Minibinder variants against the tellurite resistance protein TerB

Target, TerB: MLNKGVRDEKKVKIDNMLSTLLSLVFVPKFWNIEDTSLIDNQLTDFDLTTAILDQIEEKDLISLLDKHNMDWAQKEQFADFLVAFSKENPFDLTEKAIAVYEHIQSESKTFSFEIFSKIALAKANL

Starting binder, 90 residues: SAQRREDLRFMAEVRERIAGEPPEVLAKYDRFVELGMMLVAGPESPEEFAALLAEQVQLFEELQDELPLEDSQLVTEAFARTLRMIRAAQ

A model of the two together, with the target as the first chain:
């Protein structure tokens, strides 16, 4: 009851963050790869930066996403961001994206053909 | 293009929806839209592009904090549409 409003607000804030991250990652013409401040500003409220993403263990990343109550779709969008960011930047986060996709596939108890395909594509590009 | 006109219409509709907000919030939204159009038009240098984008992101974050939740979702969509227009102009 009281927590429903707070949970809905957190869900919207995560959705806004993910939409913004996915939009920013595709504006590459003027991105300085070493200047990640615009990405970091979006991540900071969720206890992340690109530097943390580069160093974090896969299991700890998954635990952090769970701490923020990200649902399966939000976790998938976050992994999608990691893949797209890796294509445009020296931070290769592809293995972490795969770990998140595999976490979804194994723990949701639901098969997603889209996630299966994303895992296969990401592994092929390692 | 038809998509650009639709995206600009969406931004105008968001402006109408939030018209009851304080003048300072409305000024932030109006500047946010203006920065988007400047970025679409193509700044003269990469340095100018980065500065305008950084200002736009800062205003976006302020709007997210200052608007009701449902309006914040509309502003997030406005930002996504703006970034797609910027990308298409490159």
């Amino acid at each position: 009851m009281l927590n429903k409003g707070v949970r809905d607000e957190k869900k919207v804030k995560i959705d806004n963050m993910l939409s913004t991250l996915l939009s920013l990652v595709f504006v590459p013409k003027f991105w300085n790869i070493e200047d990640t401040s615009l990405i970091d500003n979006q991540l900071t409220d969720f206890d992340l930066t690109t530097a943390i993403l580069d160093q974090i263990e896969e299991k700890d990343l998954i635990s952090l996403l769970d701490k923020h109550n990200m649902d399966w779709a939000q976790k998938e969008q976050f992994a999608d961001f990691l893949v797209a960011f890796s294509k445009e930047n020296p931070f290769d986060l592809t293995e972490k994206a795969i770990a998140v996709y595999e976490h979804i596939q194994s723990e949701s108890k639901t098969f997603s053909f889209e996630i299966f395909s994303k895992i296969a594509l990401a592994k092929a590009n390692l | 293009s038809a998509q650009r006109r639709e995206d600009l219409r969406f931004m105008a509709e968001v402006r109408e929806r939030i018209a009851g907000e304080p003048p300072e919030v409305l000024a932030k939204y109006d500047r946010f839209v203006e920065l988007g159009m400047m970025l679409v038009a193509g700044p003269e240098s990469p340095e100018e592009f980065a500065a305008l984008l950084a200002e736009q992101v800062q205003l976006f974050e302020e709007l997210q904090d200052e608007l009701p939740l449902e309006d914040s979702q509309l502003v997030t969509e406005a930002f996504a549409r703006t970034l797609r227009m910027i990308r298409a102009a490159q």

The site is a mostly helical surface of TerB running from Glu9 to Gln42. Binder helix 4 lies along target Val12, Asn16, Thr20, Ser23 and Phe26, while helix 3 reaches target Val27, Phe30, Leu38 and Gln42. All structures and binding effects here are computed, not measured. Each design is compared with the template, the best design so far.

With p.Ala80Leu and p.Ile86Met in place, predicted binding is weaker than for the starting template. On binder helix 4, Ala80 only grazes target Ser19 and Ser23, and Ile86 grazes target Val27. The variant cannot be placed reliably. Leucine may crowd the serines, but the two edits are not separated.

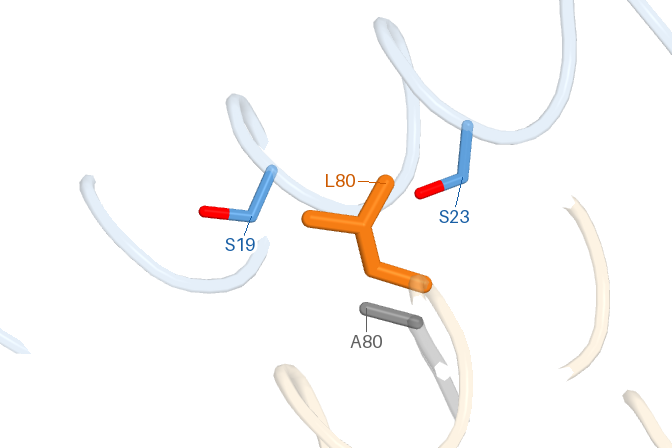
Binder p.Ala80Leu beside target Ser19 and Ser23, with the old side chain gray, the new one orange and target residues blue. Each close-up shows one of several predicted models, with close polar atoms joined by dashes; the description keeps to bonds found in a majority of the models.

Scored p.Phe49Val with p.Thr76Tyr. Predicted verdict: loss. In the template, Phe49 rests on target Val27 and Phe30, and Thr76 hydrogen-bonds to target Asn16. No dependable pose emerges; valine plausibly covers less hydrophobic surface, and tyrosine may be too large for threonine's place.

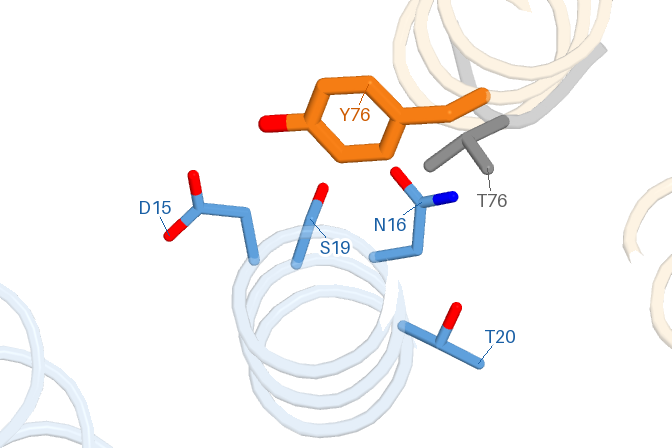
Binder p.Thr76Tyr with target Asp15, Asn16, Ser19 and Thr20.

Logged p.Gln64His with p.Gln73Met. Computed affinity: worsened. Binder Gln64 lightly brushes target Asn16, and binder Gln73 leans on target Val12. The new arrangement is uncertain, so contacts do not explain the loss.

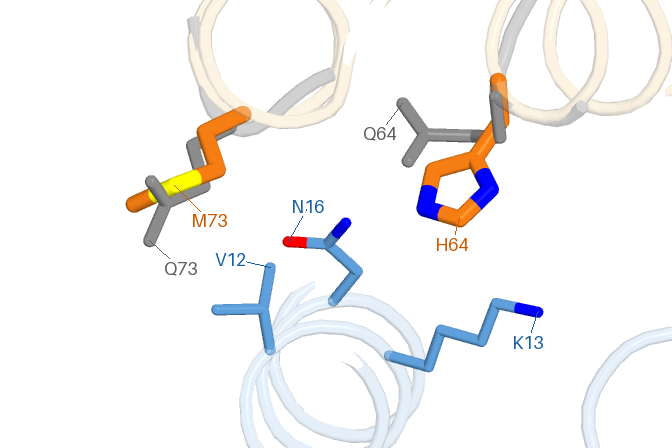
Binder p.Gln64His and p.Gln73Met with target Val12, Lys13 and Asn16.

The complex bearing p.Thr76Leu is predicted to be looser than the template's. Its geometry is unresolved, but leucine lacks the hydroxyl with which binder Thr76 can bond to target Asn16. This lone edit suggests that a compact polar side chain suits the middle of helix 4.

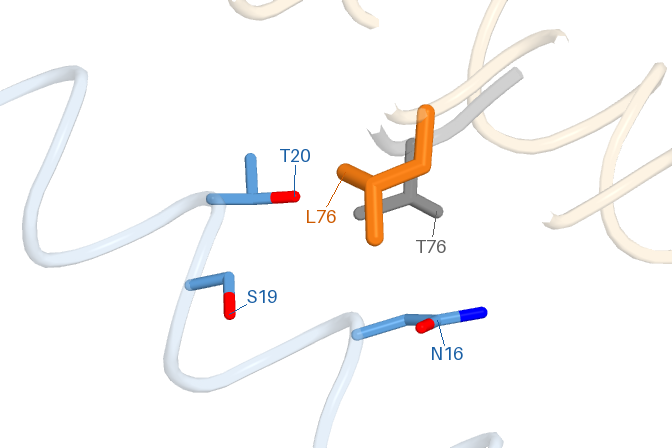
Binder p.Thr76Leu with target Asn16, Ser19 and Thr20.

If p.Leu69Phe with p.Gln73Phe is tested, it is expected to fall behind the template. Early in binder helix 4, Leu69 meets target Glu9 and Val12, and Gln73 shares that valine. Two rings may be too bulky here, though there is no trustworthy pose to check. The starting binder remains the template.

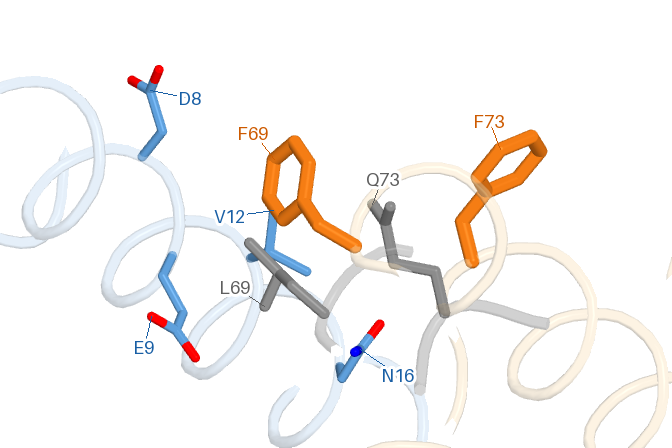
Binder p.Leu69Phe and p.Gln73Phe with target Asp8, Glu9, Val12 and Asn16.

Within the binder, p.Ala50His with p.Leu83Ala increases predicted affinity. On helix 3, Ala50 has no steady partner, whereas His50 hydrogen-bonds to target Asp35. On helix 4, Leu83 spans target Ser23, Leu24 and Val27, and Ala83 keeps only Ser23. The pose shifts, and binder Phe79 gains target Ser23 and Leu24. The new bond, a closer seat allowed by alanine, or both could be responsible. Both edits enter the template.

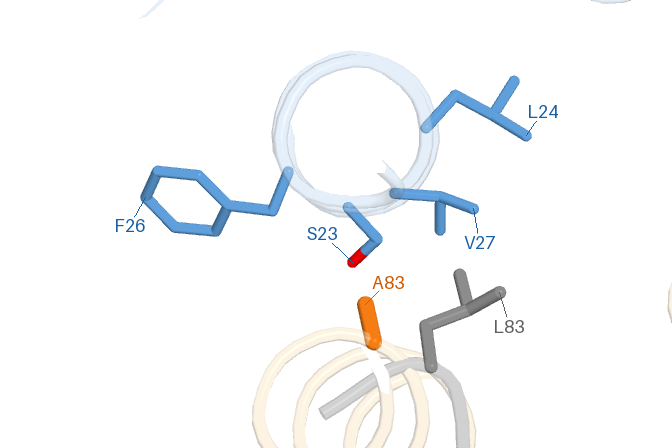
Binder p.Leu83Ala with target Ser23, Leu24, Phe26 and Val27.

With p.Gln73Ile and p.Thr76Asn in place, modelled binding is far weaker than for the template. The old side chains engage target Val12 and Asn16, respectively, and the new ones cannot be located with confidence. Asparagine can hydrogen-bond, so polarity alone may not suffice at binder position 76, although the isoleucine could also be to blame.

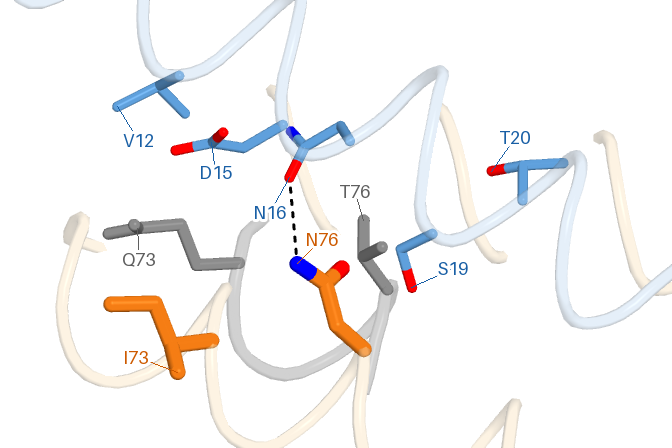
Binder p.Thr76Asn and p.Gln73Ile with target Val12, Asp15, Asn16, Ser19 and Thr20.

Scored p.Gln73Lys with p.Ala78Val. Predicted verdict: loss. Binder Lys73 lies against target Val12 as glutamine does, and binder position 78 has no lasting target contact with either side chain. The contacts leave this result unexplained.

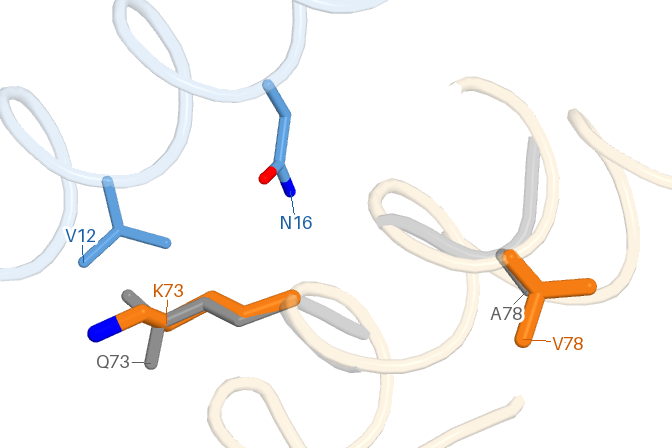
Binder p.Gln73Lys and p.Ala78Val with target Val12 and Asn16.

Logged p.Phe49Asp with p.Phe79Arg. Computed affinity: greatly worsened. Binder Phe49 covers target Val27 and Phe30, and binder Phe79 covers target Thr20, Ser23 and Leu24. The variant has no convincing pose. Both edits put charge on largely nonpolar patches, where shedding water would probably cost much and return little.

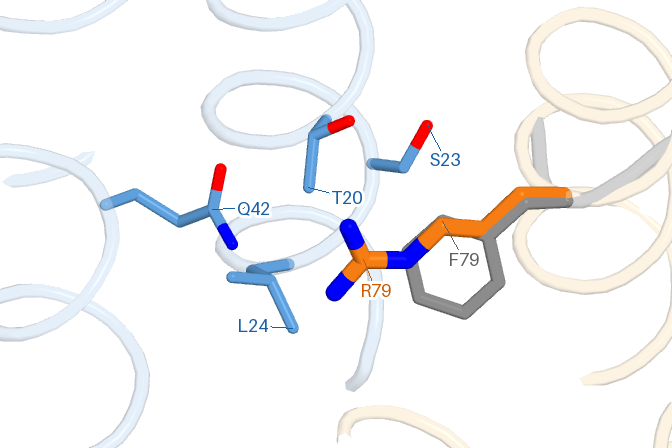
Binder p.Phe79Arg, laid onto the template's pose, with target Thr20, Ser23, Leu24 and Gln42.

The complex bearing p.Glu61Met and p.Gln90Ile is predicted to be tighter than the template's. On helix 3, Glu61 hydrogen-bonds to target Gln42, which Met61 hardly reaches. At the binder's C terminus, Gln90 lies on target Pro28 and Lys29, while Ile90 moves to target Phe30. That hydrophobic pairing may help, as may removing a charge from the interface. Both edits are carried forward.

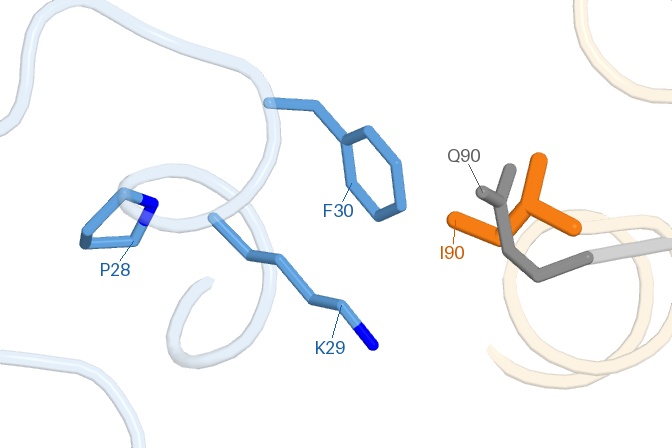
Binder p.Gln90Ile with target Pro28, Lys29 and Phe30.

If p.Phe60Leu is tested, it is expected to come out far ahead of the template. Either side chain on helix 3 sits against target Thr20, and the differences lie elsewhere. Binder Leu53 gains target Phe30, binder Gln64 gains a hydrogen bond to target Thr20, and binder Val57 loses target Leu38. The smaller leucine seems to let the helix settle while still reaching the threonine. This design becomes the template.

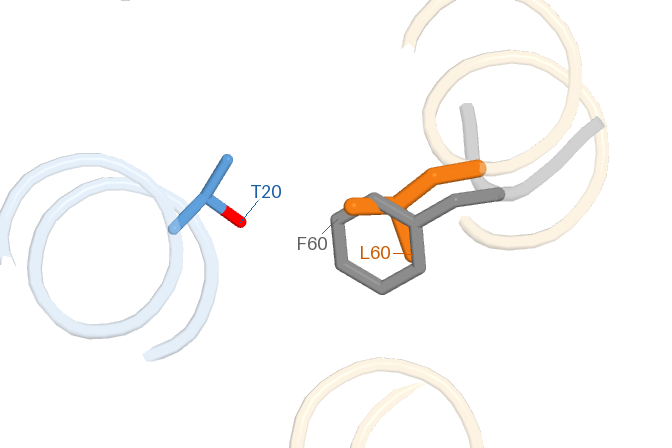
Binder p.Phe60Leu with target Thr20.

Within the binder, p.Leu60Val with p.Ser72Ala sharply decreases predicted affinity. Val60 only skims target Thr20, and Ala72 lacks serine's hydrogen bond to target Asn16. Binder Leu53 and Val57 pick up target Leu24, but Leu53 leaves target Phe30. Valine may be too short, though its effect cannot be separated from that of the missing hydroxyl.

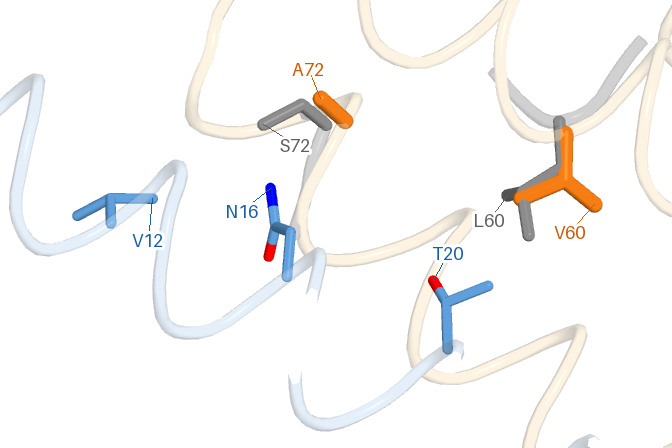
Binder p.Ser72Ala and p.Leu60Val with target Val12, Asn16 and Thr20.

With p.Phe49Leu and p.Val57Trp in place, modelled binding is much weaker than for the template. Binder Val57 scarcely meets target Leu24 and Gln42, whereas Trp57 spreads over target Thr20, Leu24, Leu38, Ile39 and Gln42. Binder Leu49, however, loses the ring's hold on target Val27, Lys29 and Phe30. Either that loss outweighs the added packing, or tryptophan may itself prop helix 3 away.

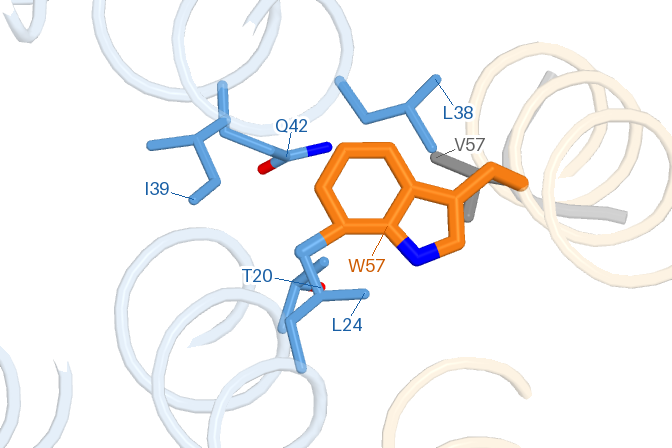
Binder p.Val57Trp with target Thr20, Leu24, Leu38, Ile39 and Gln42.

Scored p.Leu53Lys with p.Ala83Asn. Predicted verdict: heavy loss. Binder Lys53 keeps target Leu38 but gives up target Phe30. Binder Asn83 stays on target Ser23 and adds a hydrogen bond to its backbone, and binder Phe49 gains target Trp31. Charge in a hydrophobic patch, or renewed bulk at position 83, probably costs more than these additions bring.

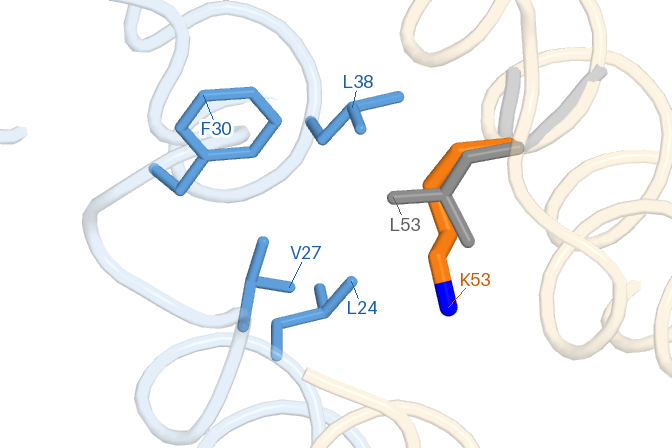
Binder p.Leu53Lys with target Leu24, Val27, Phe30 and Leu38.

Logged p.His50Tyr with p.Gln64Arg. Computed affinity: about maintained. Binder Tyr50 keeps the hydrogen bond to target Asp35, adds one to Ser37, and presses against Asp35 and Leu38. Binder Arg64 keeps the bond to target Thr20, adds one to Gln42, and lies along Asn16. Binder Met61 gains target Asn41. The extra bonds may merely replace bonds to water. The template is unchanged.

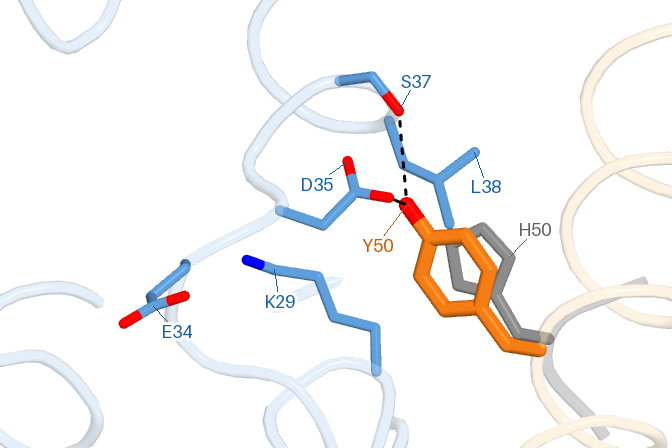
Binder p.His50Tyr with target Lys29, Glu34, Asp35, Ser37 and Leu38.

The complex bearing p.Arg17His and p.Pro23Ala is predicted to be about as tight as the template's. These positions, on binder helices 1 and 2, make no steady target contact before or after, which fits a neutral result. Binder Pro46 and Phe49 gain target Trp31, while binder Leu53 loses target Phe30. Neither edit is kept.

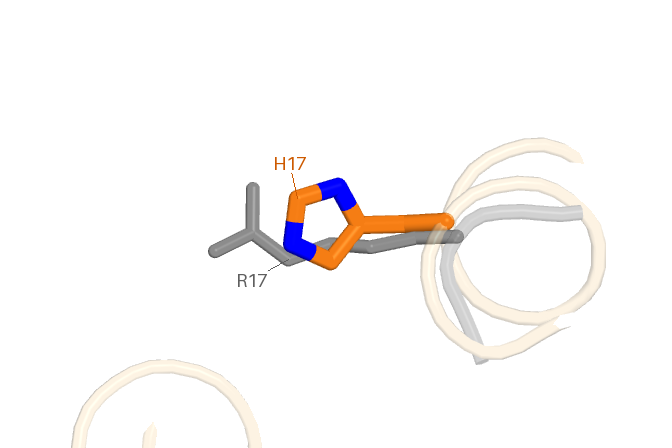
Binder p.Arg17His, with no target residue near enough to draw.

If p.Ala54Ile is tested, it is expected to come out roughly level with the template. On helix 3, isoleucine rests on target Leu38, which alanine only brushes. Binder Val57 also gains that leucine, but binder Leu53 loses target Phe30, so the changes may cancel. The edit is not kept.

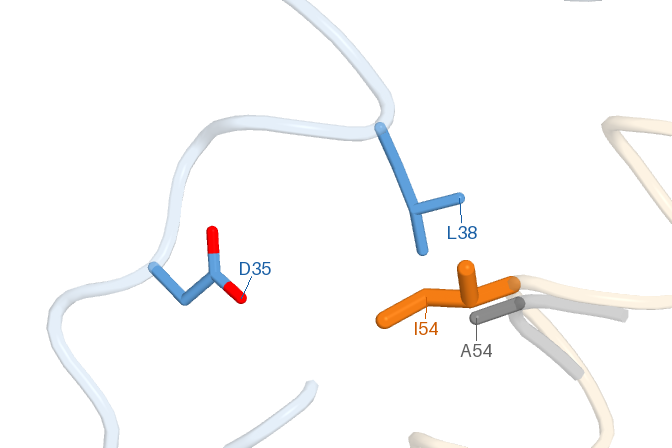
Binder p.Ala54Ile with target Asp35 and Leu38.

The best design overall carries p.Ala50His, p.Phe60Leu, p.Glu61Met, p.Leu83Ala and p.Gln90Ile. It is predicted to bind far better than the start, and its interface is modelled with confidence.

Final binder: SAQRREDLRFMAEVRERIAGEPPEVLAKYDRFVELGMMLVAGPESPEEFHALLAEQVQLLMELQDELPLEDSQLVTEAFARTARMIRAAI

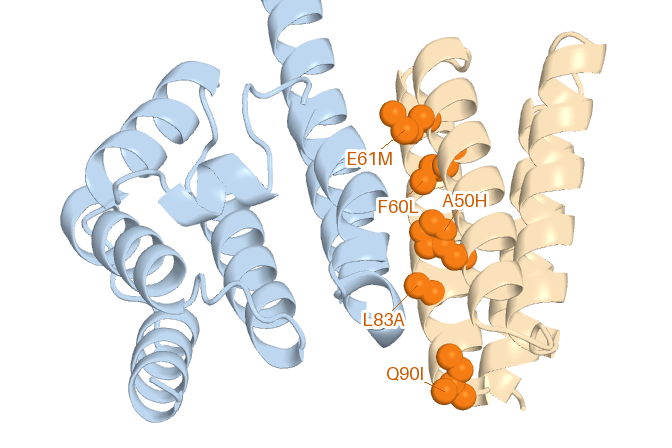
The whole final complex, with the target pale blue, the binder pale orange and side chains that differ from the start as orange spheres.

Against TerB, the predictions favor a hydrophobic center with closely fitted side chains. Binder Phe49 covers target Val27, Lys29 and Phe30, Leu53 bridges target Phe30 and Leu38, and Phe79 lies over target Thr20, Ser23 and Leu24. The clearest preference is for leucine over phenylalanine at binder position 60, facing target Thr20. Binder Leu69 and Gln73 hold one end of helix 4 at target Val12, and binder Arg84 and Arg87 hold the other at target Phe26.

Around that center, they favor hydrogen-bonding groups: binder Ser72 and Thr76 for target Asn16, Gln64 for target Thr20, and histidine or tyrosine at position 50 for target Asp35. A small Ala83, along with Met61 and Ile90, is also favored in the binder, though only on the evidence of paired edits. The predictions disfavor replacing Thr76 and, less certainly because those edits come in pairs, replacing Gln73, removing the ring at 49, shortening position 60 to valine, or placing charge at 49, 53 or 79. Adding contacts with larger side chains does not by itself improve predicted binding.